The starting design was an antibody Fv set against SepF, a bacterial cell division protein. Every structure and binding outcome described here was predicted, and none was measured.

Target sequence: MAIKDFVGKMKGNEDEYMELEGEEAQVDKRMLVEVERLDNYADSDRLQRKVREGNILLVKIRDLKAKDMEELKRSVEKLRKTCLAINGDIAGLGEDWLVLTPSTAMVHREQAS

Starting design: VH: EVQLQESGPSLVKPSQTLSLTCSVTGDSVTNDIWSWIRKFPGNKLEYMGYILPTGGAVYHPSLKSRISITRDTSKNQYYLQLNSVTTEDTATYYCASFDLDVWGAGTTVTVSS VL: DIVLTQSPATLSVTPGDSVSLSCRASQSVLLFLHWYQQKSHESPRLLIKYATQRDSGIPSRFSGSGSGTDFTLSINSVETEDFGMYFCQQSLGTFSTFGGGTKLEIK

Structure prediction before any mutation:
């Protein structure tokens, strides 16, 4: 999926707001950390929805990386742009995992010198 | 073919606002995410922020109190404003596509009394 | 921010030498690491994208390798036109970051 397709979706869905709020009482639903897989490009649509729902995703990419590197690149680029649009975060973990977070969480990064 | 060209003053006094324009040809400013990047005299590059197809902007946390990125779709341009500049803001400023595969030529701005 | 550490800071070589430039990331960027060349008074030019893929028009003497946190740009048989600055850049994080650069200069 090229950046221009992502741009078209952003323009067509301007009412997609990332407000996660209010003081939901409680009642407090804990933020979920979900273990997921990215096995093909179509999985990126499901992962997009899950991170927009406010959950942290740990996404295994090993099999797609081994099968089709170009599809992996397209999928990760789409997910990165989703995280940008919702003010979330994205990071690699080792060579086989991707972390996606909503706006309420971020991946800690140390200042190396 | 997409082309980017920066314009603006080459000299700005401390405490003033630095204002730069990027003219986009070969694509619409609403069709991509567009960036501002600067290179300091020691060759350090800094990604300052970008503007989304929706017109919203995202800023690097170190700059967000004094940076503004906006656009004018009728002129097919986007803009950088950096308030309250100091000599530490002396740099070459570049506009670029989000993926950094297209860059403007750069414009050198000196902040000096 | 993801810190990219490039080494060495300066390489002094004779045309015809082969060289390797290192970029190390403070956390995994998977394959989302890119290499740029910048000559004096020019804007950065993309050489290698996604760790290993030459951009269109880039000579075959340039090659990239690595994944995760450790990346290398190799130049086989440096030509006089190759002298200048080389930067790595990561595009996985929500803000891209750049390495501090390696200056390739004539001995």
């Amino acid at each position: 999926m090229a950046i221009k397709d992502f741009v078209g979706k952003m323009k067509g869905n301007e009412d997609e707001y990332m407000e996660l709020e209010g003081e939901e009482a409680q009642v407090d639903k804990r933020m979920l950390v979900e273990v997921e897989r990215l096995d093909n490009y179509a999985d990126s649509d499901r992962l997009q929805r899950k991170v927009r729902e406010g959950n942290i995703l740990l996404v295994k990419i090993r099999d797609l990386k081994a099968k089709d590197m170009e599809e992996l690149k397209r999928s990760v680029e789409k997910l990165r742009k989703t995280c940008l649009a919702i003010n979330g975060d994205i990071a690699g973990l080792g060579e086989d995992w991707l972390v996606l977070t909503p706006s309420t969480a971020m991946v800690h990064r140390e200042q190396a010198s | 073919e997409v082309q980017l060209q920066e314009s603006g003053p080459s000299l700005v006094k401390p405490s003033q606002t630095l204002s730069l324009t990027c003219s986009v040809t070969g694509d619409s400013v609403t069709n991509d995410i567009w960036s501002w990047i600067r290179k300091f005299p020691g060759n350090k590059l800094e990604y300052m922020g970008y503007i989304l197809p929706t017109g919203g902007a995202v800023y690097h946390p170190s700059l967000k109190s004094r940076i503004s990125i906006t656009r004018d779709t009728s002129k097919n341009q986007y803009y950088l404003q950096l308030n309250s500049v100091t000599t530490e803001d002396t740099a070459t400023y570049y506009c670029a596509s989000f993926d950094l595969d297209v860059w403007g030529a750069g414009t050198t701005v000196t902040v000096s009394s | 921010d993801i810190v990219l550490t490039q080494s060495p800071a300066t390489l002094s070589v004779t045309p015809g030498d082969s060289v390797s430039l290192s970029c190390r990331a403070s956390q995994s960027v998977l394959l989302f690491l890119h290499w740029y060349q910048q000559k004096s008074h020019e804007s950065p030019r993309l050489l290698i994208k996604y760790a290993t893929q030459r951009d269109s028009g880039i000579p075959s003497r340039f090659s990239g390798s690595g994944s995760g946190t450790d990346f290398t740009l190799s130049i086989n048989s440096v030509e006089t036109e190759d002298f200048g600055m080389y930067f790595c850049q990561q595009s996985l994080g929500t803000f891209s970051t750049f390495g501090g650069g390696t200056k390739l200069e004539i001995k």

Binder residues carry H: for the heavy chain or L: for the light chain, and target residues have no prefix. Numbering runs sequentially along each chain.

The light chain made most of the contacts. CDR-L1 and CDR-L2 met the target helix around Lys73, Val76 and Glu77, while CDR-L1 and CDR-L3 lay against the strand at Ile90 to Gly92. The heavy chain reached farther along the helix, around Leu84. This design was the first baseline, meaning the best so far, on which each step was built.

## Step 1: CDR-L1 at the strand

L:Leu30Phe enlarged a side chain that rested on Ile61, Gly92 and Glu95. The predicted consequence for binding was a loss. The ring kept those partners and reached Leu98, but L:Leu92 lost its own contact with Leu98, suggesting that the extra bulk crowded a neighbor.

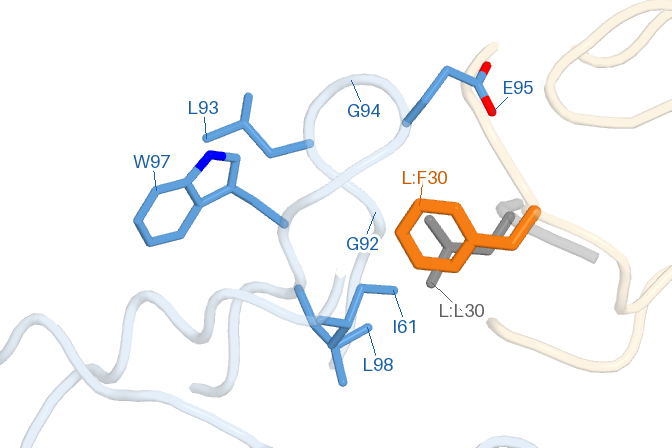
L:Leu30Phe beside Ile61, Gly92, Glu95 and Leu98, with the old side chain gray, the new one orange and target residues blue. Only one of the repeated predictions is pictured each time, with dashes for its possible hydrogen bonds; the description keeps to bonds found in a majority of the models.

## Step 2: Charges in two light-chain loops

In L:Ser28Asp + L:Ser91Arg, the first serine had hydrogen-bonded to the backbones of Gly92 and Gly94, and the second had bonded to Arg80 through its own backbone. Computationally, the variant bound less well than the baseline. L:Arg91 kept its bond, but L:Asp28 only grazed Gly94 and Glu95. An acid may be unwelcome beside Glu95, though either mutation could have been responsible.

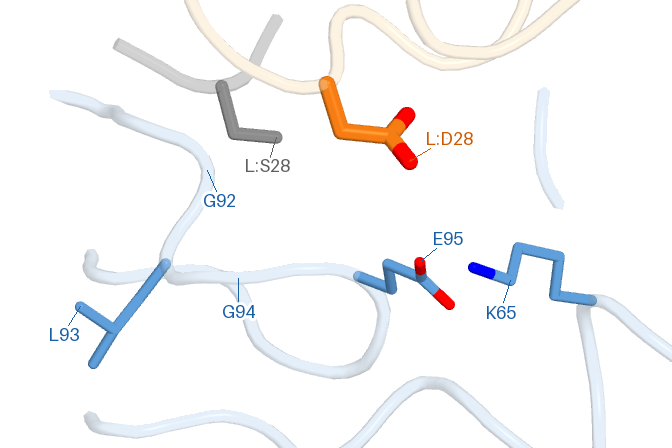
L:Ser28Asp near Gly92, Gly94 and Glu95.

## Step 3: Helix and strand contacts

H:Phe98Tyr + L:Tyr50Asn + L:Leu92Pro changed residues lying, respectively, on Arg80, Lys81 and Leu84; on Lys73 and Glu77; and on Ile90, Ala91 and Leu98. The model indicated severely impaired binding. No reliable pose emerged. Asparagine has less reach than tyrosine and proline constrains a loop, but their effects could not be separated.

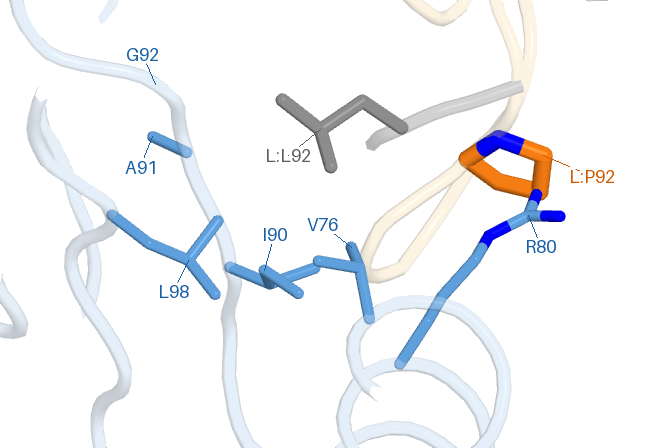
L:Leu92Pro near Ile90, Ala91 and Leu98, with the variant laid onto the earlier design's pose.

## Step 4: Both third loops

H:Phe98Tyr + L:Gly93Asn altered the ring on Arg80, Lys81 and Leu84 and a glycine whose backbone bonded to Arg80. The predicted result was weaker binding. H:Tyr98 hydrogen-bonded to Arg80 and L:Asn93 leaned on Arg109, but the earlier contacts of both positions disappeared, apparently a poor exchange.

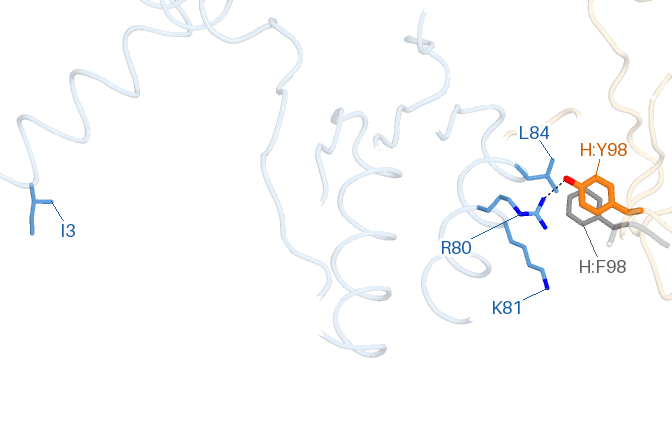
H:Phe98Tyr among Arg80, Lys81 and Leu84.

## Step 5: CDR-L1 at the helix

L:Leu31Thr replaced a leucine nestled against Met69 and Lys73. In the computation, binding fell far below the baseline, and the Fv could not be placed with confidence. Methionine and the stem of lysine offer a greasy surface, which a short, polar side chain probably covered poorly.

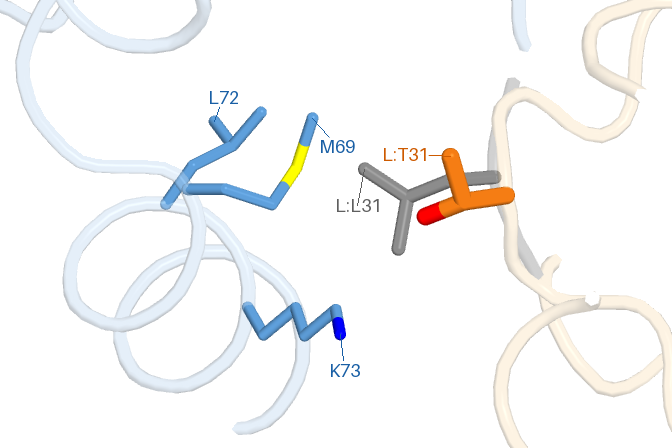
L:Leu31Thr beside Met69, Leu72 and Lys73.

## Step 6: A ring in CDR-L3

L:Gly93Trp put a large side chain where only the backbone had engaged Arg80. Modelled binding improved, and this variant became the baseline. The indole lay against Ala91, Gly92, Val107 and Arg109, while L:Gln27 traded its bond to Arg109 for one to the Glu110 backbone. The ring likely filled unused space between the strand and that loop.

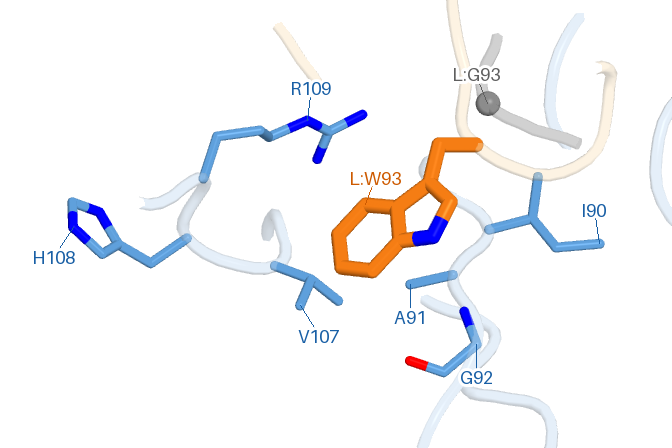
L:Gly93Trp among Ala91, Gly92, Val107 and Arg109.

## Step 7: A hydroxyl in CDR-H3

H:Phe98Tyr, this time alone, extended the ring that sat on Arg80, Lys81 and Leu84. The predicted effect was a large loss. Tyrosine held only Leu84, the pose shifted, and light-chain contacts with Arg109, Glu110 and Ala112 vanished. The longer ring may not have fitted against the helix, which could also have contributed to steps 3 and 4.

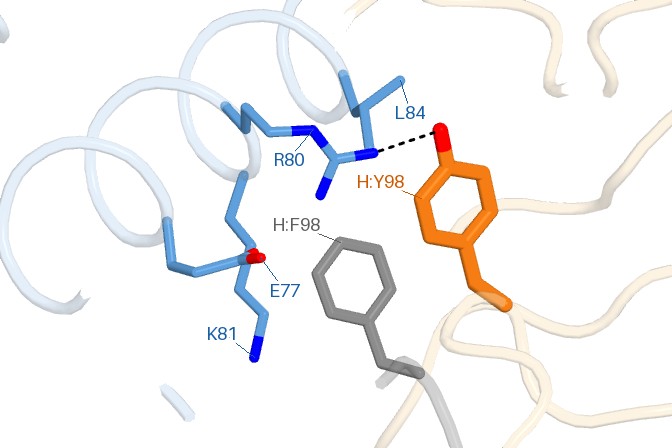
H:Phe98Tyr near Glu77, Arg80, Lys81 and Leu84.

## Step 8: CDR-L3 at the strand

L:Thr94Arg replaced a threonine that, in the current baseline, hydrogen-bonded to Asp89, the Ile90 backbone and Arg109. Computationally, this binder compared very unfavorably with the baseline. Arginine reached Leu84 and Asn87 instead, forming no salt bridge with Asp89. It was probably too long to preserve the close pairing with the strand.

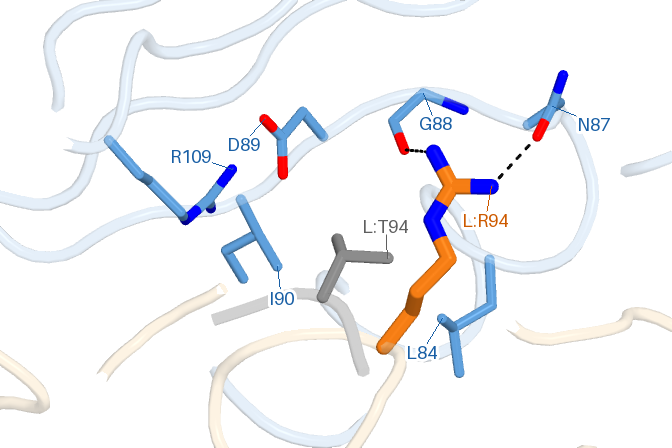
L:Thr94Arg near Leu84, Asn87, Asp89, Ile90 and Arg109.

## Step 9: Around the Arg109 loop

L:Gln27Thr + L:Trp93Tyr changed the glutamine bonded to the His108 and Glu110 backbones and the indole on Ala91, Gly92, Val107 and Arg109. The model gave greatly impaired binding. L:Thr27 made no lasting contact, and L:Tyr93 gained a bond to the Gly92 backbone but left Val107. Together they seem to have loosened the hold on the loop.

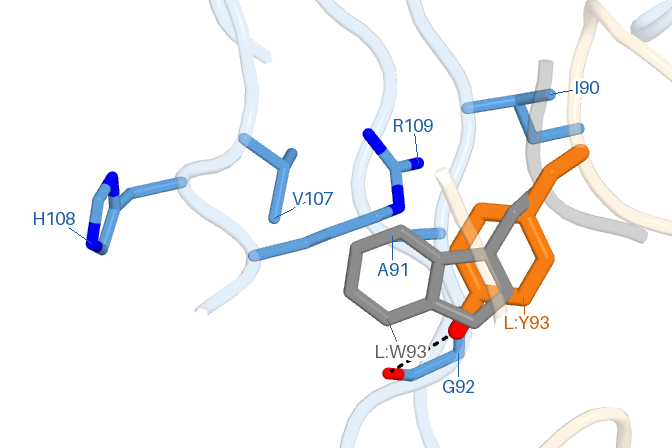
L:Trp93Tyr near Ile90, Ala91, Gly92, Val107 and Arg109.

## Step 10: Charges along the helix

H:Phe98Asp + L:Tyr50Arg + L:Ser91Gln replaced the ring on Arg80, Lys81 and Leu84, the tyrosine on Lys73 and Glu77, and the serine bonded to Arg80. Predicted binding was about the same, so the baseline stayed. H:Asp98 formed salt bridges with Arg80 and Lys81, and L:Gln91 added packing on Arg80. L:Arg50 paired with Glu77 but sat near the positive Lys73. Repulsion and lost aromatic packing may have offset the new attractions.

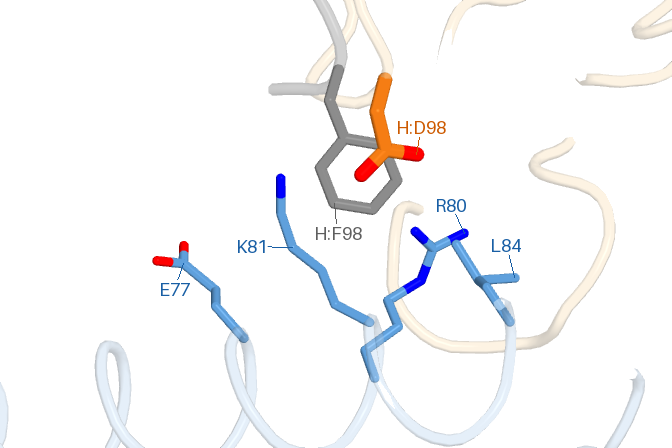
H:Phe98Asp beside Arg80, Lys81 and Leu84.

## Step 11: The Val76 contact

L:Phe32Leu swapped the ring resting on Val76 for a smaller hydrophobic group. In the computation, it bound far less well than the baseline, with no dependable pose. Hydrophobicity alone seemed insufficient, and the ring's flat shape or reach may have helped seat the helix.

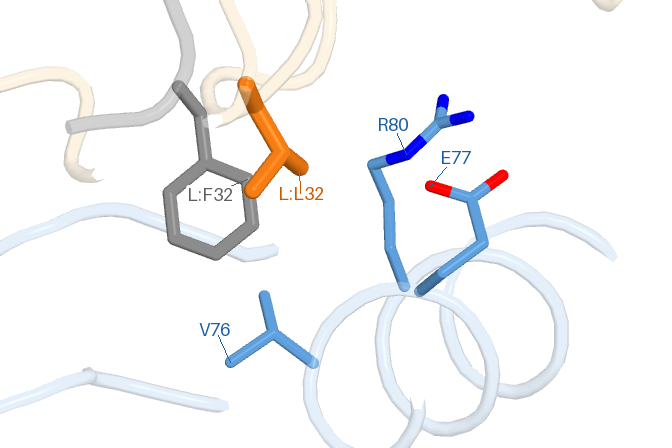
L:Phe32Leu beside Val76, Glu77 and Arg80.

## Step 12: CDR-H1

H:Asp32Trp + H:Ile33Val changed an aspartate with no stable target contact and an isoleucine that just brushed Lys81. Modelled binding declined. H:Trp32 settled on Lys81 and H:Val33 stood clear, while light-chain contacts with Arg109 and Glu110 slipped. The local contacts did not explain the decline.

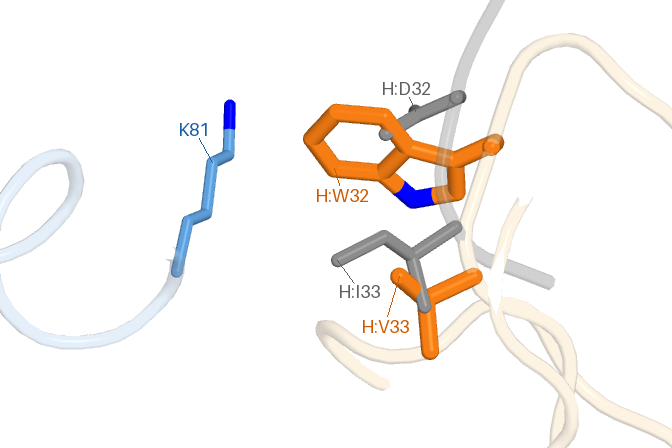
H:Asp32Trp + H:Ile33Val near Lys81.

## Step 13: Two acids and an alanine

H:Phe98Glu + L:Gln53Glu + L:Trp93Ala replaced the ring on Arg80, Lys81 and Leu84, a glutamine bonded to Lys73, and the indole between strand and loop. The prediction showed little difference, and the baseline was kept. H:Glu98 formed a salt bridge with Arg80, as did L:Glu53 with Lys73, while L:Ala93 made only a backbone bond to Arg80. The charge pairs may have compensated for the missing indole.

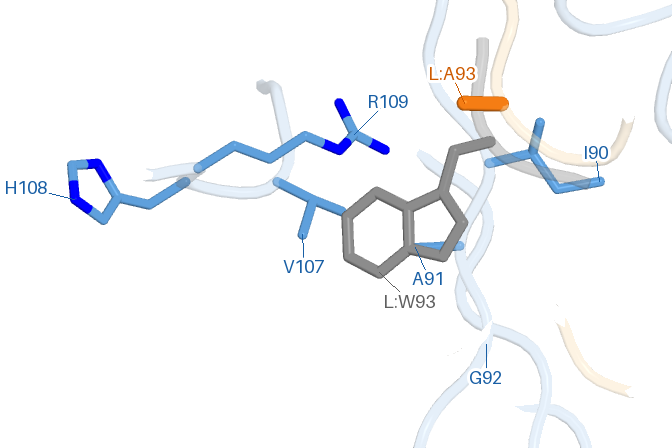
L:Trp93Ala near Ala91, Gly92, Val107 and Arg109.

## Step 14: Both second loops

H:Pro53Glu + L:Gln53Glu changed a proline that by now had no regular target contact and the glutamine bonded to Lys73. Computationally, the pair bound better and became the baseline. L:Glu53 made a salt bridge with Lys73 despite the nearby Glu70, and H:Glu53 lightly touched Lys81. Facing lysines with acids plausibly helped, although neither mutation was tested alone.

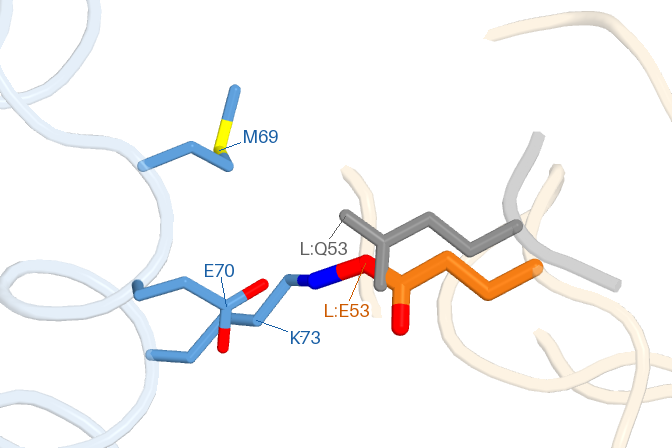
L:Gln53Glu beside Met69, Glu70 and Lys73.

## Step 15: Both ends of the helix

H:Val58Phe + H:Phe98Gln + L:Leu31Val altered a valine grazing Leu84, the ring on Arg80, Lys81 and Leu84, and the leucine on Met69 and Lys73. The model left binding roughly unaltered, and the set was not kept. H:Phe58 reached Asn87, H:Gln98 lay on Leu84, and L:Val31 retained Met69. Valine resembles threonine in size, so its tolerance in this combination hinted that polarity had mattered in step 5.

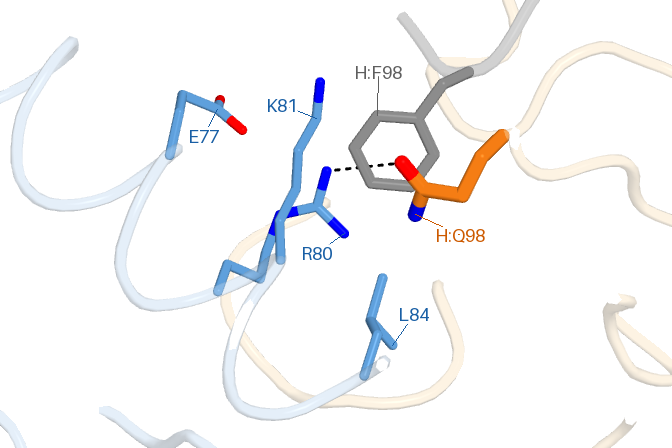
H:Phe98Gln near Arg80, Lys81 and Leu84.

## Step 16: An amide in CDR-H3

H:Phe98Gln alone removed the ring from Arg80, Lys81 and Leu84. Predicted binding was comparable to the baseline, which stayed in place. Glutamine only skimmed Arg80 and Lys81, while the L:Trp93 backbone gained a bond to Arg80. The ring thus appeared dispensable, with a flexible polar side chain easier to accommodate than tyrosine.

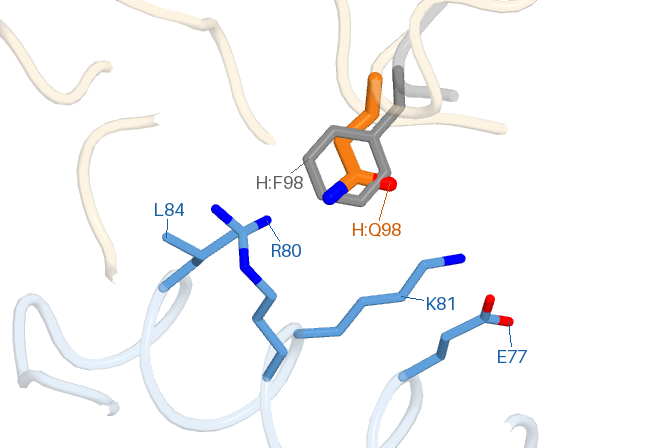
H:Phe98Gln beside Glu77, Arg80 and Lys81.

## Step 17: Long side chains in the light chain

L:Leu31Arg + L:Phe32Arg + L:Ser91Met replaced the residues contacting Met69 and Lys73, Val76, and Arg80, respectively. Computed binding was far weaker, and the Fv adopted a different pose. L:Arg31 found no lasting partner, L:Arg32 paired with Asp89 close to the positive Arg109, and L:Met91 barely reached Leu84. Charging two hydrophobic contacts probably dislodged the binder from the helix, consistent with steps 5 and 11.

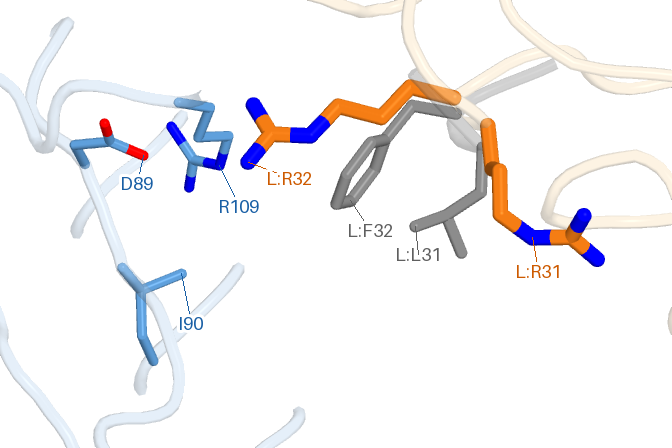
L:Leu31Arg + L:Phe32Arg with Asp89, Ile90 and Arg109, the old binder laid onto the new pose.

## Step 18: Around Arg80 and Leu84

H:Val58Phe + H:Phe98Gln + L:Ser91Gly changed the valine grazing Leu84, the ring on Arg80, Lys81 and Leu84, and the serine whose backbone bonded to Arg80. The model showed improved binding, making this the new baseline. H:Phe58 lay on Asn87, H:Gln98 and H:Ile33 met Leu84, and H:Tyr50 bonded to the Leu84 backbone. The backbones of L:Gly91 and L:Trp93 both engaged Arg80. Glycine may have let the loop settle, but unlike step 15 this variant also kept L:Leu31, so the credit could not be assigned.

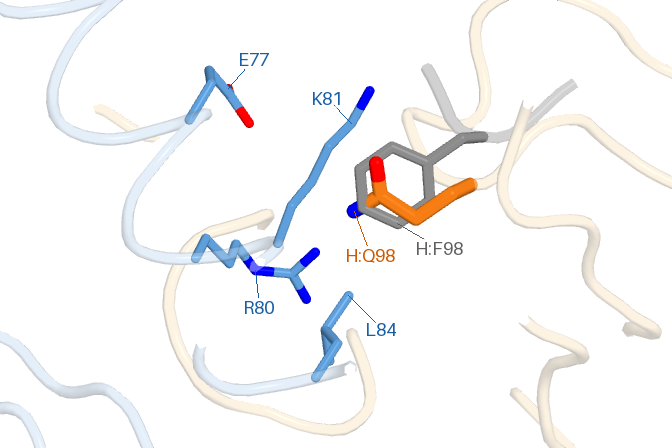
H:Phe98Gln with Glu77, Arg80, Lys81 and Leu84.

## The resulting design

The best design overall came from step 18 and carried H:Pro53Glu + H:Val58Phe + H:Phe98Gln + L:Gln53Glu + L:Ser91Gly + L:Gly93Trp. It was predicted to bind far better than the start, through a confidently modelled interface.

Final design: VH: EVQLQESGPSLVKPSQTLSLTCSVTGDSVTNDIWSWIRKFPGNKLEYMGYILETGGAFYHPSLKSRISITRDTSKNQYYLQLNSVTTEDTATYYCASQDLDVWGAGTTVTVSS VL: DIVLTQSPATLSVTPGDSVSLSCRASQSVLLFLHWYQQKSHESPRLLIKYATERDSGIPSRFSGSGSGTDFTLSINSVETEDFGMYFCQQGLWTFSTFGGGTKLEIK

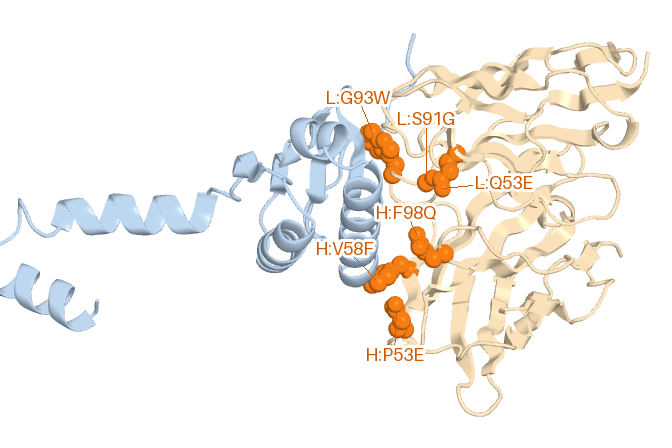
The whole final complex, with the target pale blue, the binder pale orange and side chains that differ from the start as orange spheres.

## What the target wants

The predictions favored hydrophobic cover on the helix, with a nonpolar side chain at L:31 against Met69 and phenylalanine at L:32 against Val76. Along the strand and adjoining loops, they favored leucine at L:30, threonine at L:94 for close hydrogen bonding, and tryptophan at L:93, the only mutation to improve predicted binding by itself. L:Ser28 and L:Gln27 bonded to the target backbone, and L:Leu92 covered Ile90, Ala91 and Leu98, though these three were only ever changed alongside other residues.

Arg80 was held by the CDR-L3 backbone, and the best design needed no side chain at L:91 to do so. An acid at L:53 facing Lys73 and phenylalanine at H:58 on Asn87 belonged to favored combinations, while H:98 accepted phenylalanine, glutamine or, in combinations, an acid.

The predictions argued against tyrosine at H:98, phenylalanine at L:30, arginine at L:94, polar groups at L:31 and loss of the ring at L:32. New salt bridges were no guarantee of better predicted binding when they came at the expense of existing packing.